The target is MraZ, a transcriptional regulator from Fibrobacteraceae. Its site combines a hydrophobic patch, formed mostly by helices, with a neighboring strand and loop and a rim rich in arginine and lysine.

Target sequence: MELNAFIGNAKTAIDEKGRSSFPREFRRLLSEEESSSLILAYGSRDSLILFTLEEYRKFIAKIESRPQTSKNVRFNRMFKANSHYVSLDGQNRILLSKNDIAYAKLDGEVLYVARSGKSAELWNPSIYNEKFGFNTEEDFNEFDAGFFDDEPSGDVDENR

The starting design is a helical minibinder of 83 residues: SEDFTPEQLEQYDEVAAYLAEGKIPKVMWFIWIARVDSDGSERDRRFWRAVIRMAIARLREDFGDTPEGRQAIAALEELLADL

Modelled complex:
Amino acid sequence: MELNAFIGNAKTAIDEKGRSSFPREFRRLLSEEESSSLILAYGSRDSLILFTLEEYRKFIAKIESRPQTSKNVRFNRMFKANSHYVSLDGQNRILLSKNDIAYAKLDGEVLYVARSGKSAELWNPSIYNEKFGFNTEEDFNEFDAGFFDDEPSGDVDENR
Amino acid sequence: SEDFTPEQLEQYDEVAAYLAEGKIPKVMWFIWIARVDSDGSERDRRFWRAVIRMAIARLREDFGDTPEGRQAIAALEELLADL
Repeated sequence: MELNAFIGNAKTAIDEKGRSSFPREFRRLLSEEESSSLILAYGSRDSLILFTLEEYRKFIAKIESRPQTSKNVRFNRMFKANSHYVSLDGQNRILLSKNDIAYAKLDGEVLYVARSGKSAELWNPSIYNEKFGFNTEEDFNEFDAGFFDDEPSGDVDENR
Repeated sequence: SEDFTPEQLEQYDEVAAYLAEGKIPKVMWFIWIARVDSDGSERDRRFWRAVIRMAIARLREDFGDTPEGRQAIAALEELLADL
């Protein structure tokens, strides 16, 4: 039953020292060794990426599989230089640095969003909702309208 | 009508926004990082080609006379050739 990967999301507060409770559903998938060797890195957007060491190695392997042009070498080094180890403390919290908070524009709260495998993105919840929320009646009406009605509906066959 | 996922469309718009603000290093960082998760599918290749072509076009228009813009264009053209 376990997917051995994070799923879902969780919002948690950041205390005045920068500590954030780690999602319980994610914690359940981590060994003690994994929980002591997590890595935070800067994501492509105003977000952070949290990795287990194994997921970080996979990510590094992908960027290092690119041609070793001077530009790729430079970006690889910058990615590693902006990464840092974090560990869960005895209360299953991680410490977000001032730079982490500034980079992701965090303001007292953080949203953990499952990414791939045992990795997650950390977002400002308001920024995440603004980019990815379903907030309009038009979105739902467009989904309902016409998809199954006018043309033959045969191309929507799910396995059910 | 779109071939691209909602997340891909948001990524496209975010690159466009960085370009409109003249944040060339942020554009390069975004493209360099976000492609790591590409699965190599035809949709993903079409998507990154579209992003990179848009970025080159806007850089040529707004920054083509600067060394920074020309360096970014050259780097993106190299990436485009590999996709």

None of these binders has been made or assayed, so all structures and outcomes are computed.

At the start, binder helix 2 lays W29, W32, I33 and V36 across the patch, which includes target F59, I63, F75 and F79. Helix 1 approaches target R45 and K131, and helix 4 reaches target K71. Each step alters the template, meaning the best design so far, and only improvements are carried forward.

The first step combines F30R and I33V in helix 2 and is predicted to be severely damaging. In the template, F30 rests against target S44 and R45, and I33 against S44 and F79. The variant cannot be placed reliably on the target. An arginine beside R45 and a smaller side chain over the patch could both hurt, but their effects cannot be separated.

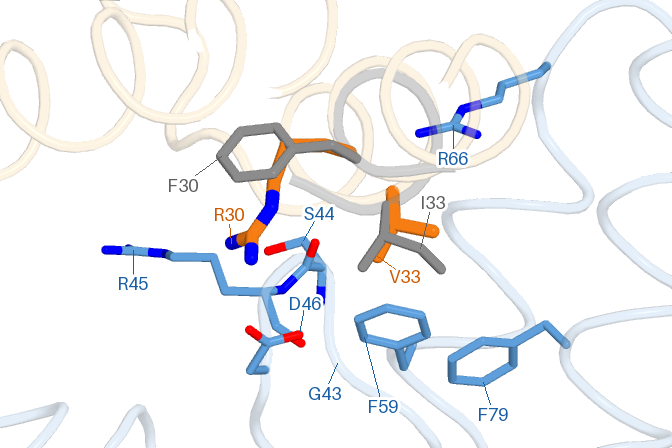
F30R and I33V laid onto the earlier pose, with old side chains gray, new ones orange and target residues, including S44, R45 and F79, blue. Dashes in these pictures mark polar contacts in a single prediction; the discussion ignores those that don't recur across predictions.

W32F in helix 2, together with A75D in helix 4, is expected to enhance affinity. The smaller ring at 32 gives up target F79 but keeps I63, R66, F75 and N76, along with the backbone hydrogen bond to R66. D75 stays against target K71 and adds a salt bridge that alanine cannot make. Either substitution could account for the gain, and both enter the template.

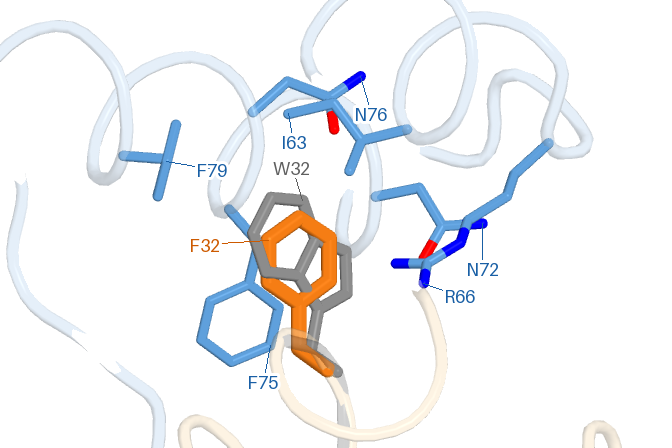
W32F among target I63, R66, F75, N76 and F79.

E10Y, in helix 1, is computed to be neutral. The glutamate touches target F132, while the tyrosine lies against both F132 and K131 and hydrogen bonds to the K131 backbone. These added contacts bring no evident benefit, so E10 stays.

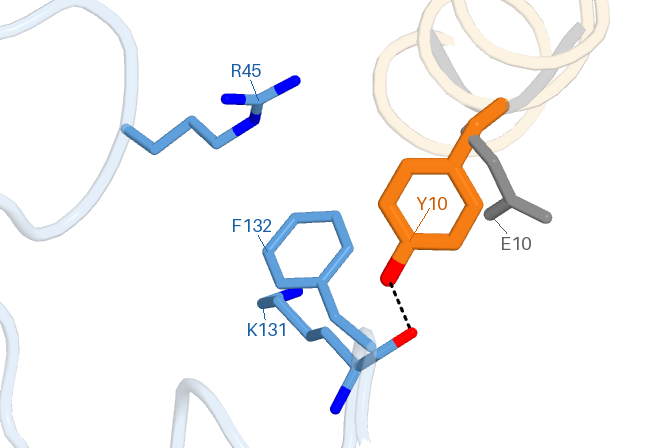
E10Y near target R45, K131 and F132, with the old binder laid onto the new pose.

F30V is expected to reduce affinity and is dropped. Valine still reaches target S44 but loses R45, and new salt bridges from binder E10 and E14 do not compensate. A flat ring probably covers the long arginine side chain in a way that a short, branched residue cannot.

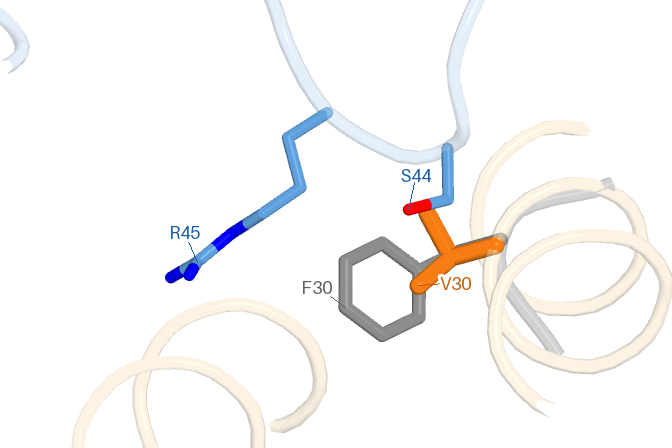
F30V beside target S44 and R45.

At the same position, F30Y is predicted to be tolerated. Tyrosine preserves the contacts with target S44 and R45, which supports the idea that the ring matters. Binder Y18 and K26 pick up hydrogen bonds and E10 leaves target F132, but with no net gain the template keeps F30.

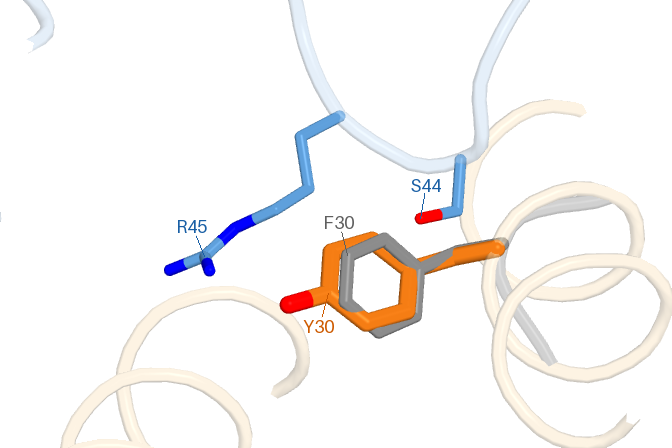
F30Y beside target S44 and R45.

Pairing E14R with Y18I in helix 1 is computed to be strongly unfavorable. In the template, E14 lies against target R45 and forms a salt bridge with K131, while Y18 only grazes R45 and D46. The variant has no dependable binding geometry. Repulsion between the new arginine and its basic neighbors is plausible, although losing the tyrosine may contribute.

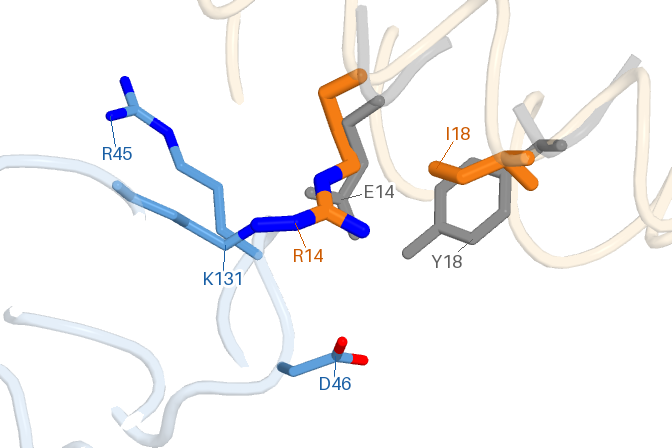
E14R and Y18I near target R45, D46 and K131.

D82E, near the end of helix 4, is predicted to be advantageous and joins the template. The aspartate has no lasting contact, whereas glutamate, one methylene longer, meets target P67, forms a salt bridge with K71 and hydrogen bonds to N72. Nearby, binder E78 also pairs with K71, and D75 switches from K71 to target R74. The extra reach seems to let this acidic face of the helix engage more of the basic rim.

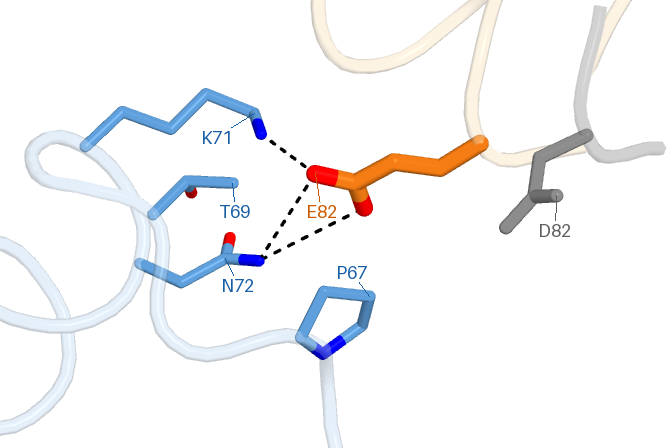
D82E with target P67, T69, K71 and N72.

The loop substitution D39Y is computed to be unfavorable. Neither side chain holds a steady contact with the target. Binder E78 stops resting against target K71, but the contacts do not clearly explain the result, and D39 is retained.

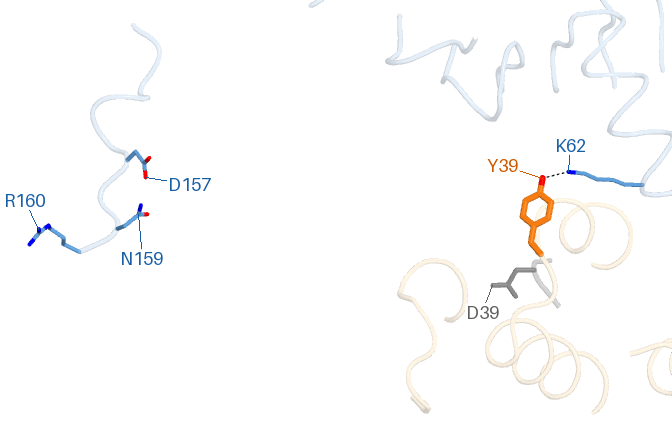
D39Y with target K62, D157, N159 and R160.

Q11E with E14D, both in helix 1, is expected to leave affinity about the same. Position 11 only brushes target R45 in either form. D14 keeps the contact with R45 and the salt bridge to K131, and also pairs with the charge of R45. A shorter acid appears adequate here, though neither substitution is adopted.

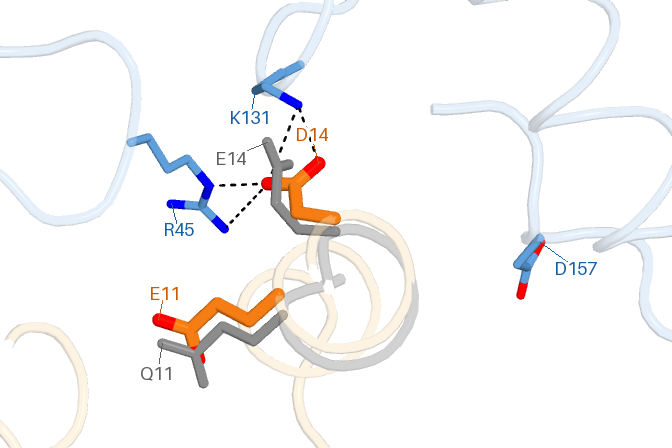
Q11E and E14D with target R45, K131 and D157.

L9R in helix 1 and R35I in helix 2 are together computed to be favorable, and both are carried forward. Position 9 makes no sustained contact before or after. R35 holds a positive charge close to target R66, whereas isoleucine is neutral and hardly meets it. Relief of that repulsion is the likeliest explanation, though it is not isolated. The binder also shifts: W29 gains a hydrogen bond to the target Y42 backbone and loses one to Y103, F32 trades target I63 for K71, I33 reaches target G43, and M28 leaves target F75.

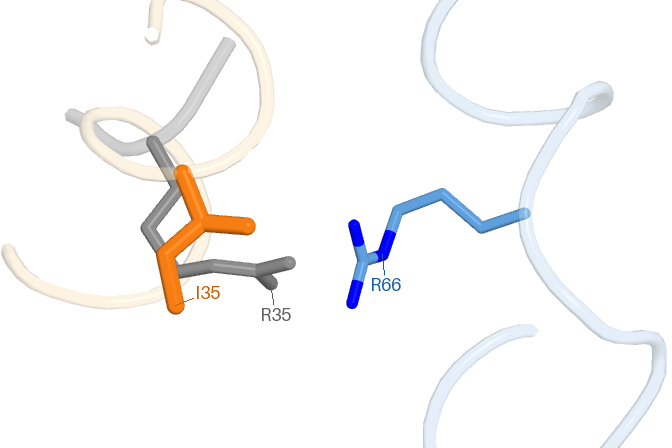
R35I next to target R66.

W29Q, in helix 2, is predicted to be damaging. The tryptophan nestles among target Y42, F75, M78 and F79 and hydrogen bonds to the backbone of Y42 and G43. Glutamine keeps those hydrogen bonds but loses the packing, which suggests that polar contacts alone cannot replace the large nonpolar surface.

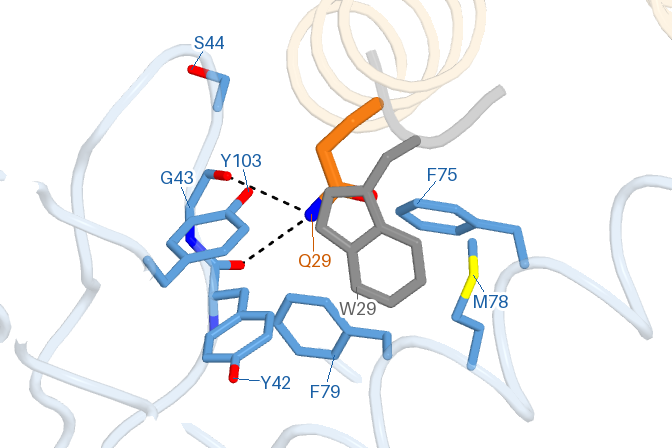
W29Q among target Y42, G43, F75, M78 and F79.

Combining K23R in a loop with D37K in helix 2 is expected to reduce affinity sharply. In the template, K23 already sits near the like charge of target K105, and D37 forms a salt bridge with target R115. No trustworthy complex emerges for the variant. Reversing the charge opposite R115 is the more obvious suspect, but K23R cannot be cleared.

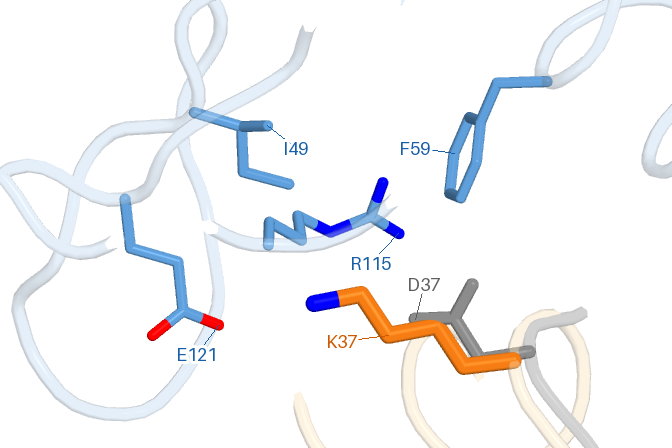
D37K laid onto the earlier pose, with target I49, F59, R115 and E121.

I35L with E82R is computed to be highly unfavorable. L35 makes a backbone hydrogen bond to target R66, which I35 only skims. At 82, arginine still touches target P67 but loses the glutamate's salt bridges to R66 and K71 and its hydrogen bond to N72. Binder D75 and E78 lose their salt bridges too. Disruption of this acidic face probably dominates, though the leucine is not assessed alone.

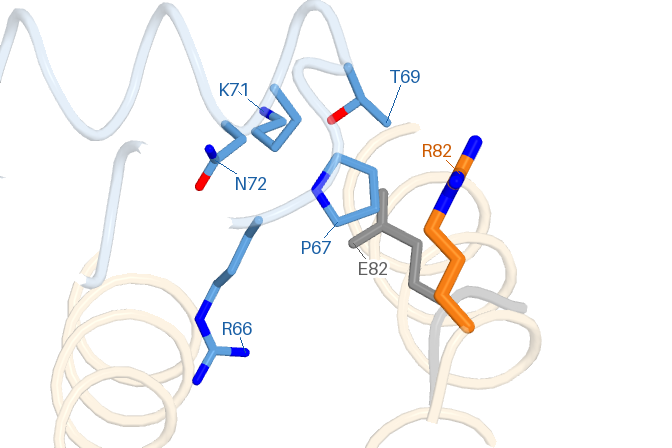
E82R with target R66, P67, K71 and N72.

The helix 1 pair E10S and Y18F is predicted to be tolerated, without a gain. E10 has only a glancing contact with target K131 and F132, and serine has no steady one. Without its hydroxyl, the ring at 18 still grazes target R45 but no longer D46. Both positions look peripheral, and the template is unchanged.

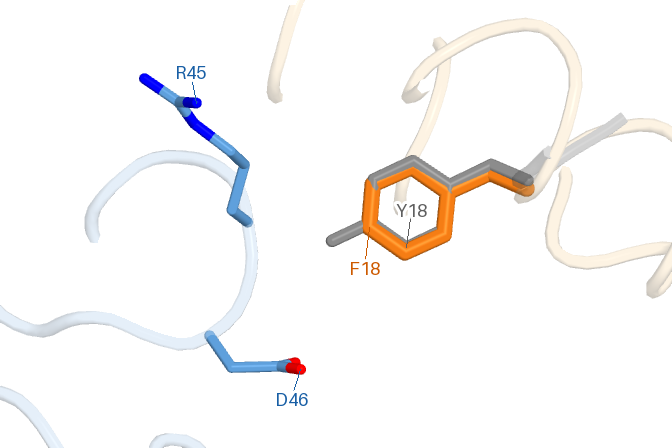
Y18F near target R45 and D46.

F30Y, now on the current template, is again computed to be neutral. The ring stays against target S44 and R45, and the tyrosine adds a hydrogen bond to R45. Binder Y18 and K26 also gain hydrogen bonds, while E14 no longer lies against R45. The new bonds may do little more than replace bonds to water, and F30 stays.

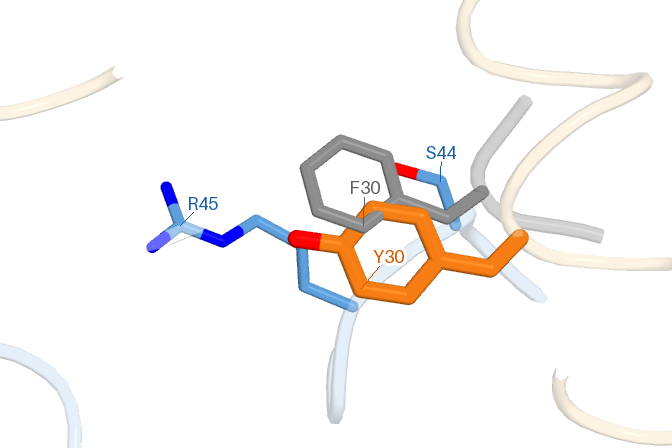
F30Y with target S44 and R45.

When F30Y is joined by D37F, the step is predicted to be very damaging. Y30 makes the same contacts as before. F37 lies against target I49, F59 and R115 but cannot form the aspartate's salt bridge to R115, and binder W29 loses target F75 and its hydrogen bond to Y42. Since F30Y alone is neutral on this template, the loss points to D37F. Added hydrophobic contact seems a poor exchange for the charge pair.

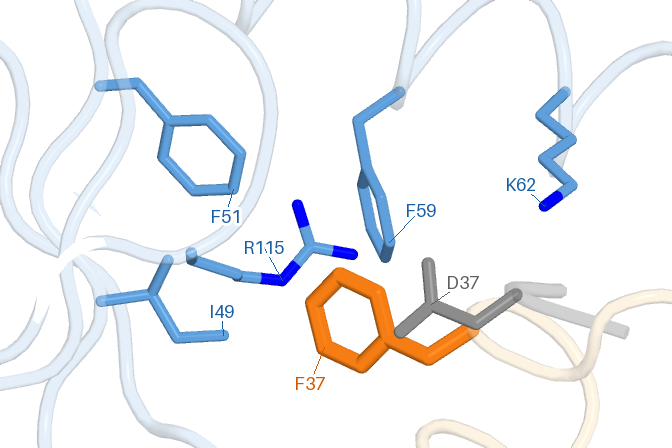
D37F among target I49, F51, F59, K62 and R115.

E14W with D37F is expected to reduce affinity greatly. The tryptophan still touches target R45 but gives up the salt bridges to R45 and K131, and F37 again swaps its bridge to R115 for packing. The binder shifts, and although E10 takes over the pairing with R45 and K131, that does not rescue it. Given the effect of D37F in the previous step, the share due to E14W is unclear.

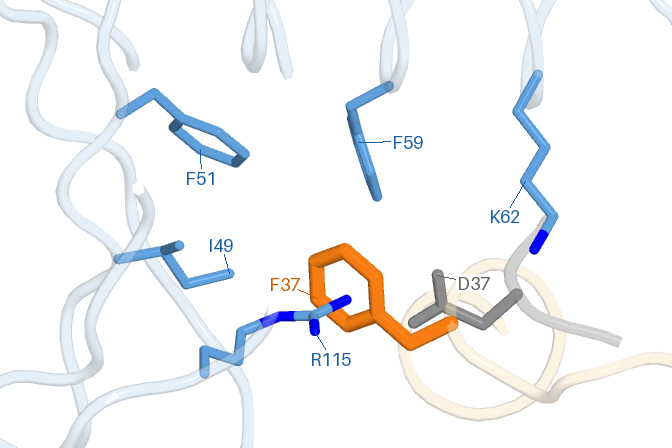
D37F with target I49, F51, F59, K62 and R115.

W29F is computed to be strongly unfavorable. Phenylalanine keeps target Y42, M78 and F79 and reaches N82, but it loses F75 and the hydrogen bonds to the Y42 and G43 backbone. Binder E78 also loses its salt bridge to target K71. Glutamine keeps the backbone bonds and suffers less, so tryptophan probably serves here as both a polar anchor and a large hydrophobic surface.

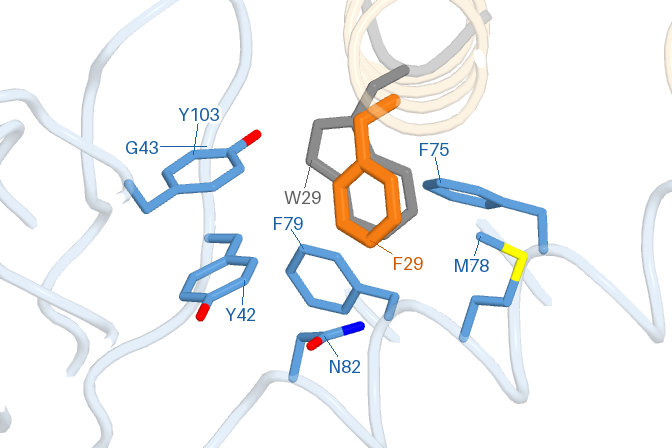
W29F among target Y42, G43, F75, M78, F79 and N82.

The best design carries L9R, W32F, R35I, A75D and D82E. It is predicted to bind far better than the start, and its interface is modelled with confidence.

Final sequence: SEDFTPEQREQYDEVAAYLAEGKIPKVMWFIFIAIVDSDGSERDRRFWRAVIRMAIARLREDFGDTPEGRQAIADLEELLAEL

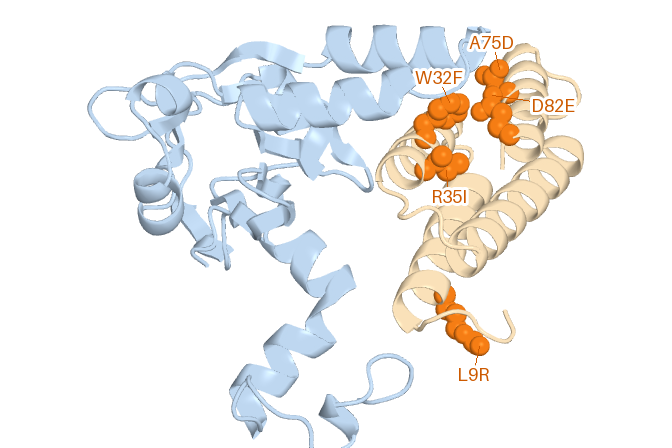
The final complex, with the target pale blue, the binder pale orange and the side chains that differ from the start as orange spheres.

Against this target, the predictions favor a hydrophobic helix flanked by acids. On binder helix 2, they prefer tryptophan at 29, where it both packs into the patch and bonds to the target backbone, and an aromatic ring at 30, either phenylalanine or tyrosine, against target S44 and R45. F32, I33 and V36 complete the nonpolar face, although their individual contributions are not isolated.

Around that core, the favored arrangement has binder D37 opposite target R115, glutamate or aspartate at 14 between target R45 and K131, and D75, E78 and E82 facing target R66, K71 and R74, with the longer acid preferred at 82. A neutral residue at 35 appears to suit the neighborhood of target R66, while binder positions 10, 11 and 18 allow some variation. The predictions argue against placing positive charges opposite the basic rim, shrinking the rings at 29 or 30, putting tyrosine at loop position 39, and trading the salt bridge at 37 for hydrophobic bulk.